Single edits to a nanobody directed against an MmcQ/YjbR family DNA-binding protein

The target was an MmcQ/YjbR family DNA-binding protein, with this sequence: MATTWADVDELAGRLPGAEARVAHEGSPAWHAGRHTFARLRWDDDGRELVQVWTGEMDTEPALADRRDTFVRIDTFRYRVTMWARLDRLDRSELAELLLESYDIRGGRRRRGTTGLDDLLR

The starting binder was a nanobody (VHH), numbered sequentially along its chain: QVQLQESGGGLVQPGGSLRLSCAASGSISGVQYTGWYRQAPGKQRELVAAIMSTGVLVYADSVKGRFTISRDNAKNTVYLQMNSLKPEDTAVYYCTAVSSVERKQYWGQGTQVTVSS

This is the structural model for those sequences.
């Protein structure tokens, strides 16, 4: 089933210490402490995108077959963010992206034993 | 065209309370969130509180524990209960609604809140 930002709010809200924010430009976001780990964006057609951090994924070759889902990839310093169409993710994929981003943004030390199964329950 | 109208502002002593209301003149399709911003003279406008369509609440750190945002969907009205007011809360308070479907952010005209002895 396609996801929306409502699924982000539900899943991210289950992560320990995660807090909802509104970014300076007005978009909804989720934080682990001071660090954003998910932010709502929009494409030119008004579709919802989630912006998340990702690990050492090789963005060009690994995402070739998924360009319609992962529509933008930015590298800043030593970190990679992806912009993904929420309407092309299922809930399990979204939960994986959120948990990875949360861990990268410093949430790993907060989550204890909370994992993917706990988000999806 | 939908309009937002604030009410409930005014002059209050430090430690006092005010309740702001924001009524929408009609329905807004696909509201992502509604909320309140404020702007003091010479300062940038800042978020005070927001309520997401999902019910998730956001507060600025400076108002947590003192302000409460709520919504009455039947009345198309959003409220900001402001307790333990401080002089630094003095500002024009603006109601806003953000629609991702319409790709539009609605703003009210603003209501003055002044906290002074």
């Amino acid at each position: 089933m396609a996801t929306t930002w409502a699924d982000v709010d539900e899943l991210a809200g289950r992560l320990p210490g995660a807090e909802a924010r509104v970014a300076h430009e007005g978009s909804p976001a989720w934080h682990a402490g001071r660090h954003t780990f998910a932010r709502l964006r929009w494409d030119d057609d008004g579709r919802e995108l989630v912006q998340v951090w990702t690990g050492e994924m090789d963005t060009e070759p690994a995402l070739a077959d998924r360009r319609d889902t992962f529509v933008r990839i930015d590298t800043f310093r030593y970190r990679v963010t992806m912009w993904a169409r929420l309407d092309r993710l299922d809930r399990s994929e979204l939960a994986e992206l959120l948990l990875e981003s949360y861990d990268i943004r410093g949430g790993r030390r907060r989550r204890g034993t909370t994992g993917l199964d706990d988000l999806l329950r | 065209q939908v309009q937002l109208q604030e009410s409930g502002g005014g002059l209050v002593q430090p430690g006092g309370s005010l309740r702001l209301s924001c009524a929408a003149s009609g329905s807004i399709s696909g509201v992502q969130y509604t909320g309140w911003y404020r702007q003091a003279p010479g300062k940038q406008r800042e978020l005070v509180a927001a309520i997401m369509s999902t019910g998730v609440l956001v507060y600025a750190d400076s108002v947590k524990g003192r302000f409460t945002i709520s919504r009455d969907n039947a009345k198309n009205t959003v409220y900001l209960q402001m307790n333990s007011l401080k002089p630094e809360d003095t500002a024009v308070y603006y109601c806003t609604a953000v629609s991702s479907v319409e790709r539009k952010q609605y703003w009210g005209q603003g209501t003055q809140v002044t906290v002074s002895s």

All structures and binding effects described here were predicted by computation, and none was measured.

The first design carried Y33→A in the binder's CDR1, where the tyrosine had rested against target residues V22, G26 and P28 and hydrogen-bonded to the G26 backbone. The bottom line was much poorer predicted binding than for the parent, the best design so far. The variant could not be placed on the target with confidence. Alanine lacks both the ring and the hydroxyl, so it probably gave up the packing and the hydrogen bond together.

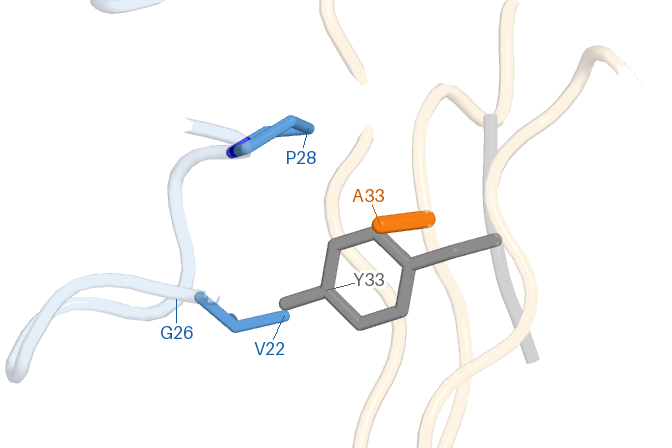
Y33→A beside target V22, G26 and P28, with the old side chain in gray, the new one in orange and target residues in blue. In every panel, a dashed line is a polar contact in that particular model; a bond that most other predictions lack is treated as absent in the text.

In CDR2, T54→I replaced a threonine that lay against A6 and D9 of a target helix and formed a hydrogen bond with D9. After this edit, predicted affinity was far lower, and no reliable bound arrangement emerged. Isoleucine keeps the branched shape of threonine but is larger and has no hydroxyl, which likely left the target's carboxylate facing a hydrocarbon it could not bond to.

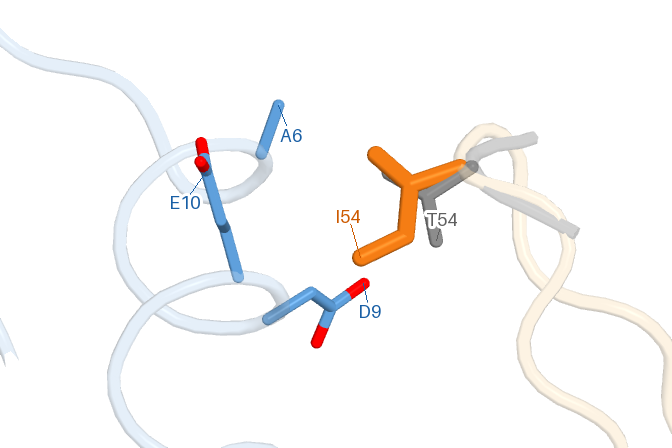
T54→I laid onto the parent's pose, with target A6, D9 and E10.

R103→N altered a CDR3 arginine that hydrogen-bonded to the backbone of the target's loop residues D44 and D45. When the binder took on this edit, the computed result was a large loss of binding. The model of the complex was too uncertain to assign contacts. Asparagine can donate hydrogen bonds, but it is much shorter and uncharged, and may have been unable to reach this acidic loop.

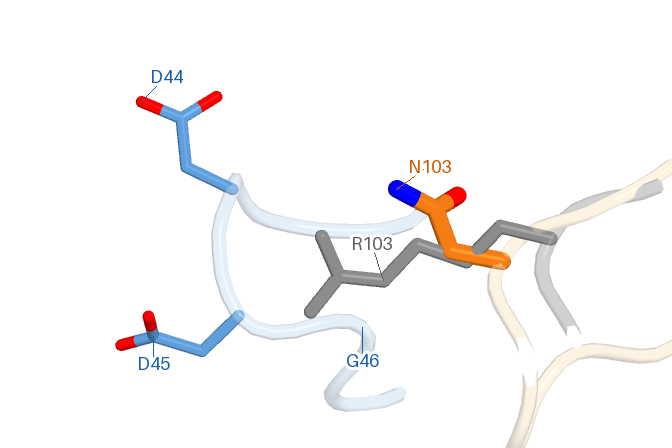
R103→N near target D44, D45 and G46.

Q32→L changed a CDR1 glutamine that sat against target P28 and L40. Once it was introduced, the nanobody became a tighter binder in the prediction, and this design became the parent. The leucine kept both contacts and added target W5 and W42, while binder S100 switched from packing against W42 to hydrogen-bonding with it. Proline, leucine and tryptophan side chains make a hydrophobic patch, which plausibly suited leucine better than a polar amide.

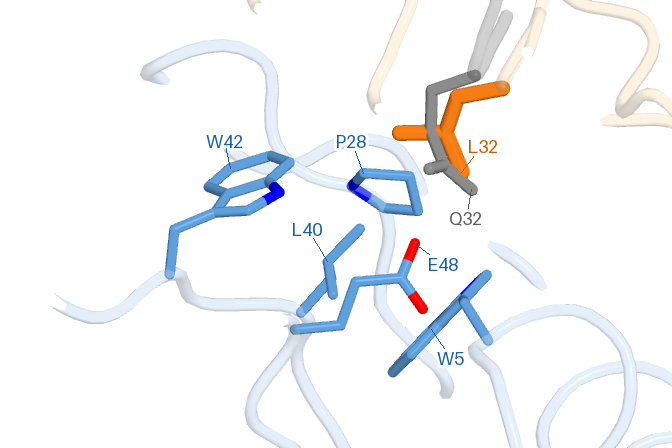
Q32→L among target W5, P28, L40, W42 and E48.

The next design added L57→R in CDR2, at a leucine that only grazed target A20. The computed verdict was a loss, and L57 was retained. The arginine made no persistent contact with the target. Because the leucine had touched so little, the contacts did not explain the decline.

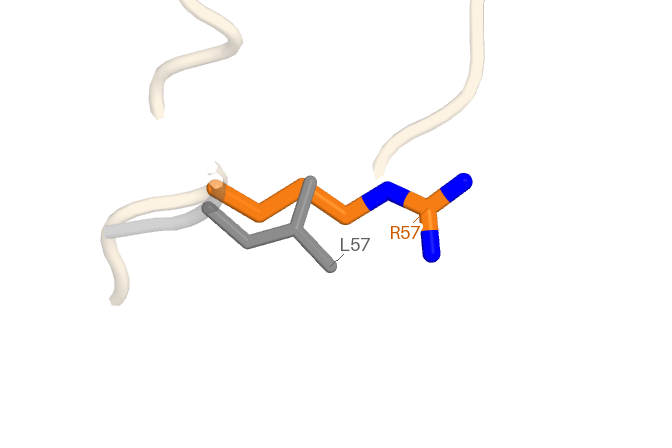
L57→R, with no target residue close enough to be drawn.

T54→L returned to the binder threonine that contacted target A6 and hydrogen-bonded to D9. When leucine was put there, predicted affinity fell sharply, and the binder's position on the target became uncertain. Leucine branches farther from the backbone than isoleucine, yet fared similarly. This pointed to what the two share, greater bulk and no hydroxyl, as the likely cause.

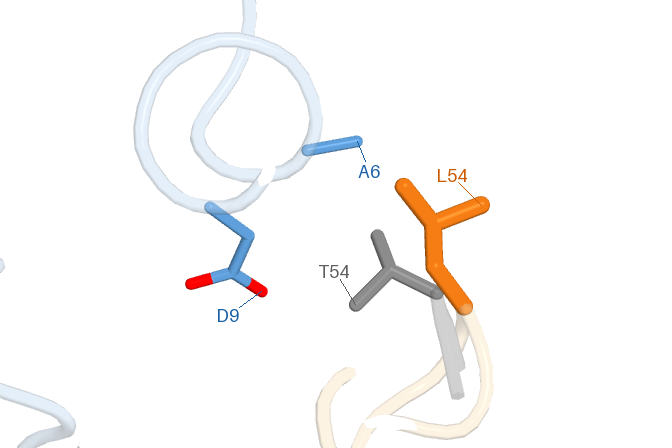
T54→L beside target A6 and D9.

V58→T edited a CDR2 valine that lay along the target strand formed by A20, R21 and V22. The upshot was much poorer predicted binding, with no trustworthy model of the complex. Threonine is nearly the same size and shape as valine, so polarity was the likelier problem. A hydroxyl covered by an interface gives up its bonds to water, and this one may have found no replacement partner.

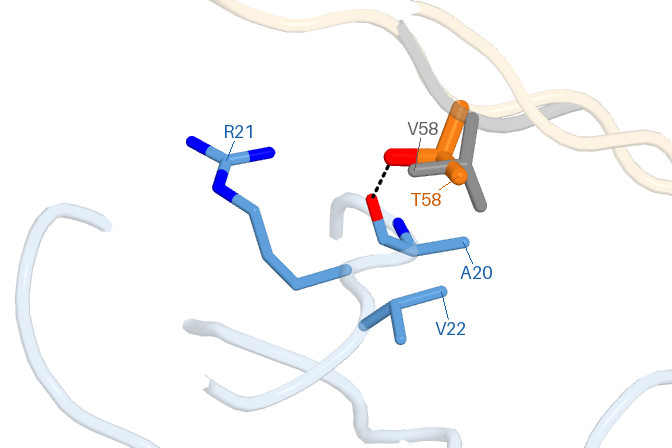
V58→T along target A20, R21 and V22.

Y33→L replaced the binder tyrosine, which in this parent touched target V22 and P28 and hydrogen-bonded to the G26 backbone. After the edit, modelled affinity was far lower, and no binding mode could be assigned with confidence. Leucine preserves more hydrophobic bulk than alanine, but that was apparently insufficient. It offers neither a flat ring to lay against the proline nor a side-chain group able to hydrogen-bond.

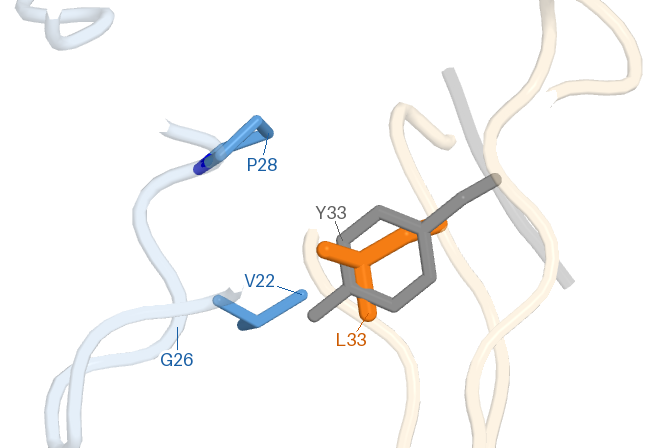
Y33→L near target V22, G26 and P28.

V58→A shortened the binder valine that contacted target A20, R21 and V22. With this edit, the predicted result was an improvement in binding, and the design became the parent, now carrying both L32 and A58. The alanine still touched A20 and R21 but not V22, and the hydrogen bond from binder S100 to target W42 disappeared. The gain thus came despite lost contacts, which left it unexplained. One possibility, consistent with the threonine result, was that a small nonpolar side chain let the binder settle more comfortably against the strand.

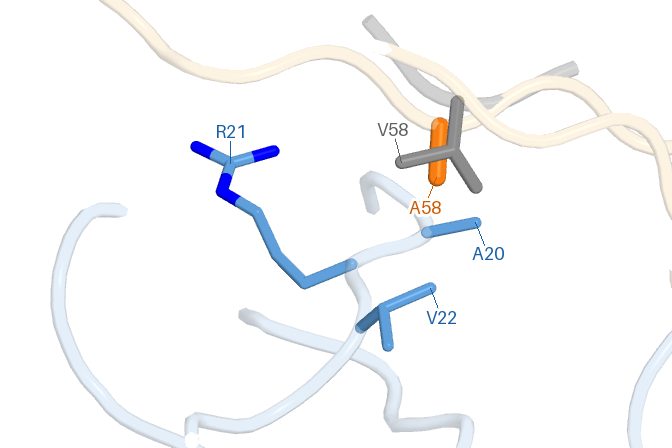
V58→A along target A20, R21 and V22.

L57→R was then applied to the new parent, in which the binder leucine again only brushed target A20. Once the edit was introduced, the nanobody was predicted to be neither a tighter nor a weaker binder, and the parent was kept. The arginine made the same marginal contact with A20. Position 57 appeared peripheral, and arginine had helped in neither background, although the contacts did not reveal why it was costly in only one.

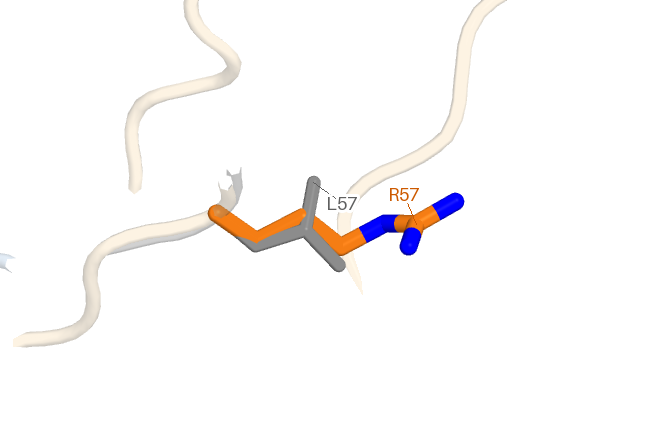
L57→R in the A58 background, with no target residue near enough to be shown.

R103→S changed the CDR3 arginine, which in this parent rested against target G46 instead of hydrogen-bonding to D44 and D45. The prediction returned a verdict of weaker binding. Serine had no lasting contact with the target and, like asparagine, was probably too short to reach the loop. The loss of a positive charge near the target's two aspartates may also have contributed.

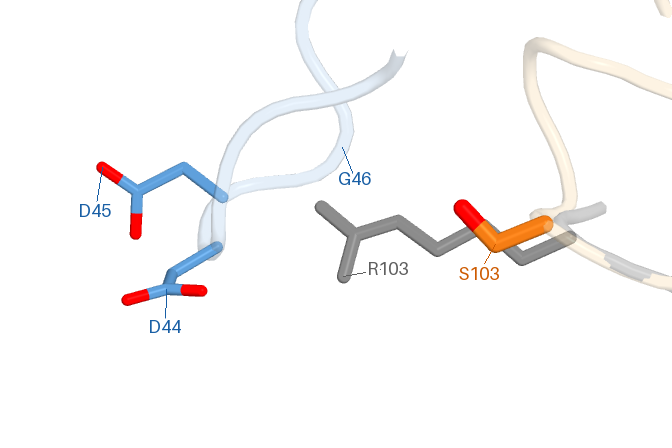
R103→S near target D44, D45 and G46.

Y33→Q placed an amide where the binder tyrosine had contacted target V22 and P28 and bonded to the G26 backbone. When glutamine was put in, computed affinity dropped steeply, and the complex could not be modelled reliably. Glutamine can form hydrogen bonds but is shorter, more flexible and not aromatic. Together with alanine and leucine, it suggested that the site relied on tyrosine's combination of a rigid ring and a polar tip.

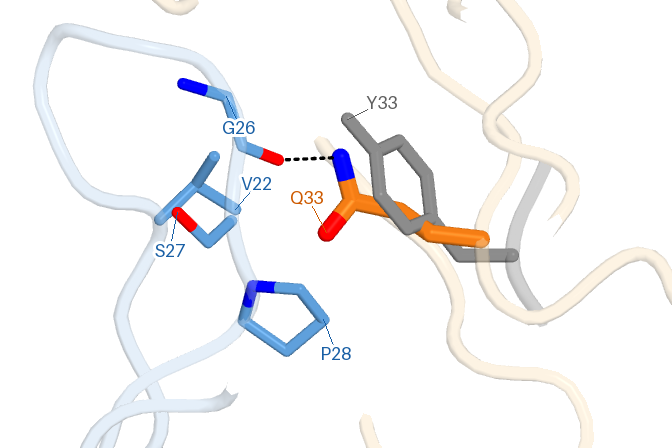
Y33→Q near target V22, G26, S27 and P28.

T54→L was repeated in the A58 background, where the binder threonine still touched target A6 and D9 and hydrogen-bonded to the latter. The net effect was much poorer predicted binding. This time contacts could be assigned: the leucine touched A6 but had lost D9 entirely. Binder L32 regained a contact with target W5, absent in this parent, without offsetting the loss. This supported the inference that position 54 needed a small hydrogen-bonding partner for D9.

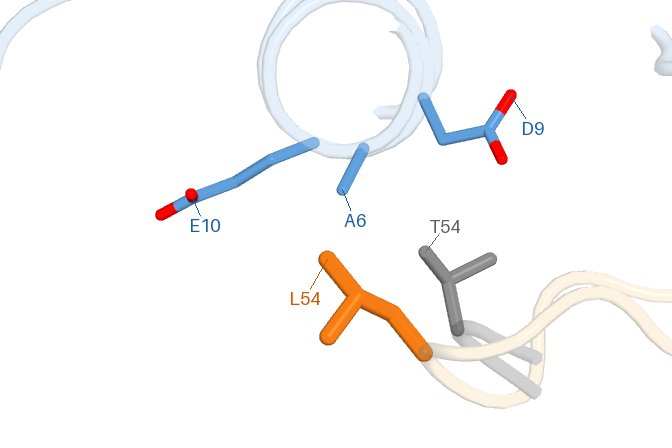
T54→L in the A58 background, beside target A6, D9 and E10.

L32→F exchanged the CDR1 leucine, then in contact with target P28, L40 and W42, for an aromatic residue. After this edit, expected affinity was far lower, and no dependable placement of the binder was found. Phenylalanine is hydrophobic too, but its larger, rigid ring may not have fitted the space among these target side chains.

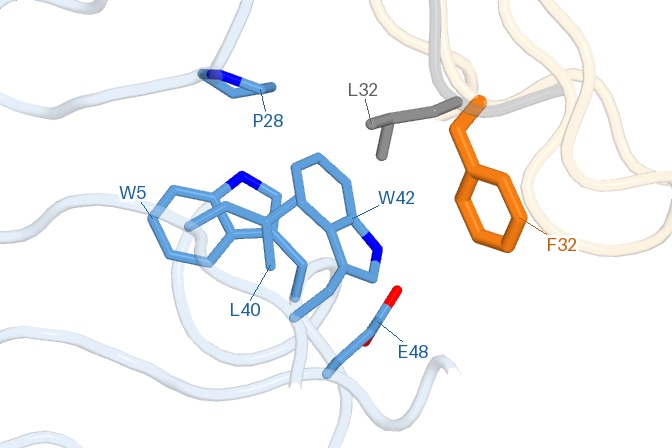
L32→F laid onto the parent's pose, with target W5, P28, L40, W42 and E48.

L32→I swapped the same leucine, with its contacts to target P28, L40 and W42, for its isomer. When the binder took on this edit, the modelled result was a loss of binding, milder than with phenylalanine. Isoleucine kept P28 and L40 but missed W42, just as the original glutamine had. Branching next to the backbone probably put its bulk in the wrong place to meet the tryptophan.

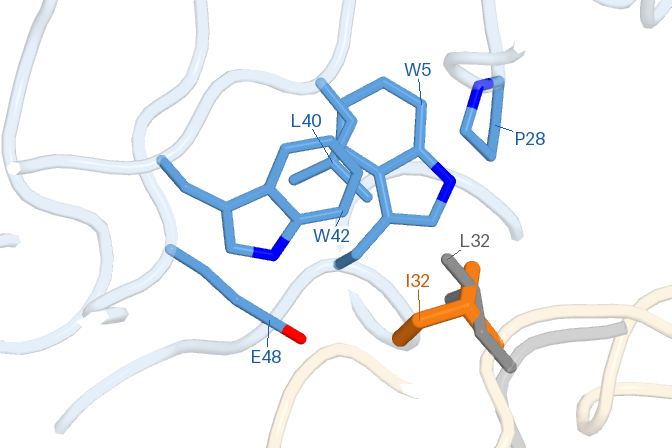
L32→I among target W5, P28, L40, W42 and E48.

L32→P put a cyclic residue in place of the leucine that touched target P28, L40 and W42. Once it was introduced, the nanobody became a much weaker binder by prediction, with no well-defined bound position. Proline has little reach, lacks a backbone NH and restricts the chain's conformation. It may therefore have both vacated the patch and distorted CDR1 next to binder Y33.

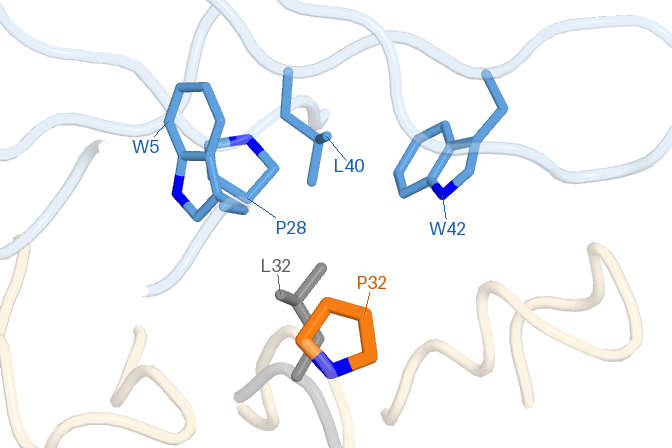
L32→P among target W5, P28, L40 and W42.

L32→R brought a positive charge to the binder position facing target P28, L40 and W42. The computed verdict was a large loss, and the interface could not be resolved with confidence. Burying a long, charged side chain among hydrophobic residues was probably costly, and the nearby target E48 apparently did not compensate.

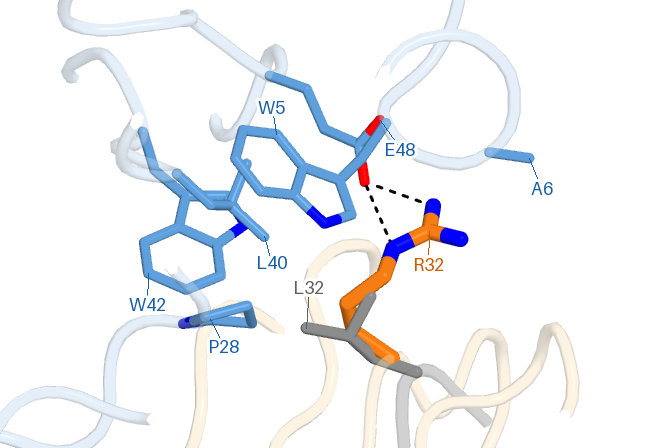
L32→R among target W5, A6, P28, L40, W42 and E48.

A50→I enlarged a CDR2 alanine that made only glancing contact with target V22. When isoleucine was put there, predicted affinity fell greatly, and no credible complex was obtained. Binder Y33 and L47 already lay against V22, so the added bulk may have crowded an occupied space. A slight contact did not necessarily mean that there was room to fill.

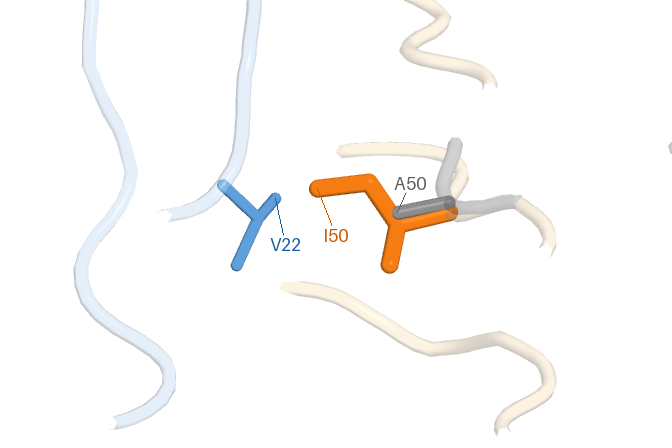
A50→I beside target V22.

The best design overall carried Q32→L + V58→A. It was predicted to bind far better than the starting nanobody, and its interface was modelled with confidence. Its sequence was: QVQLQESGGGLVQPGGSLRLSCAASGSISGVLYTGWYRQAPGKQRELVAAIMSTGVLAYADSVKGRFTISRDNAKNTVYLQMNSLKPEDTAVYYCTAVSSVERKQYWGQGTQVTVSS

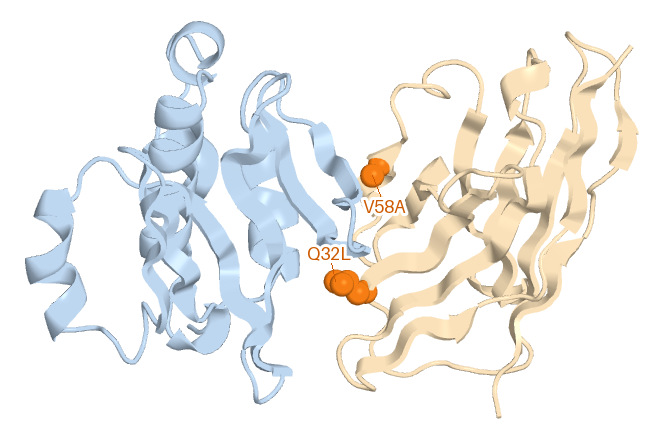
The whole final complex, with the target in pale blue, the binder in pale orange and the side chains that differ from the start as orange spheres.

Taken together, the predictions favored a binder that met the target's hydrophobic surface with closely fitting side chains and preserved particular hydrogen bonds. At binder position 32 they favored leucine, against target P28, L40 and W42, over polar, charged, aromatic, cyclic or differently branched alternatives. At position 33 they favored tyrosine, covering target V22 and P28 and bonding to the G26 backbone. Position 54 did best with threonine bonded to target D9, position 58 with alanine against target A20 and R21, and position 103 with a long arginine reaching the target's D44–G46 loop.

The final model also placed binder L47 against target V22, M52 against P28, and V56 against D9 and W30. Binder D61 and K64 formed salt bridges with target R21 and E19, respectively, although K64 also lay near the like-charged R21. None of these binder positions was edited, so their individual importance remained untested. The predictions argued against larger hydrophobic residues at binder positions 50 and 54, a hydroxyl at 58, shorter side chains at 103 and loss of the tyrosine at 33, and they showed no benefit from arginine at 57.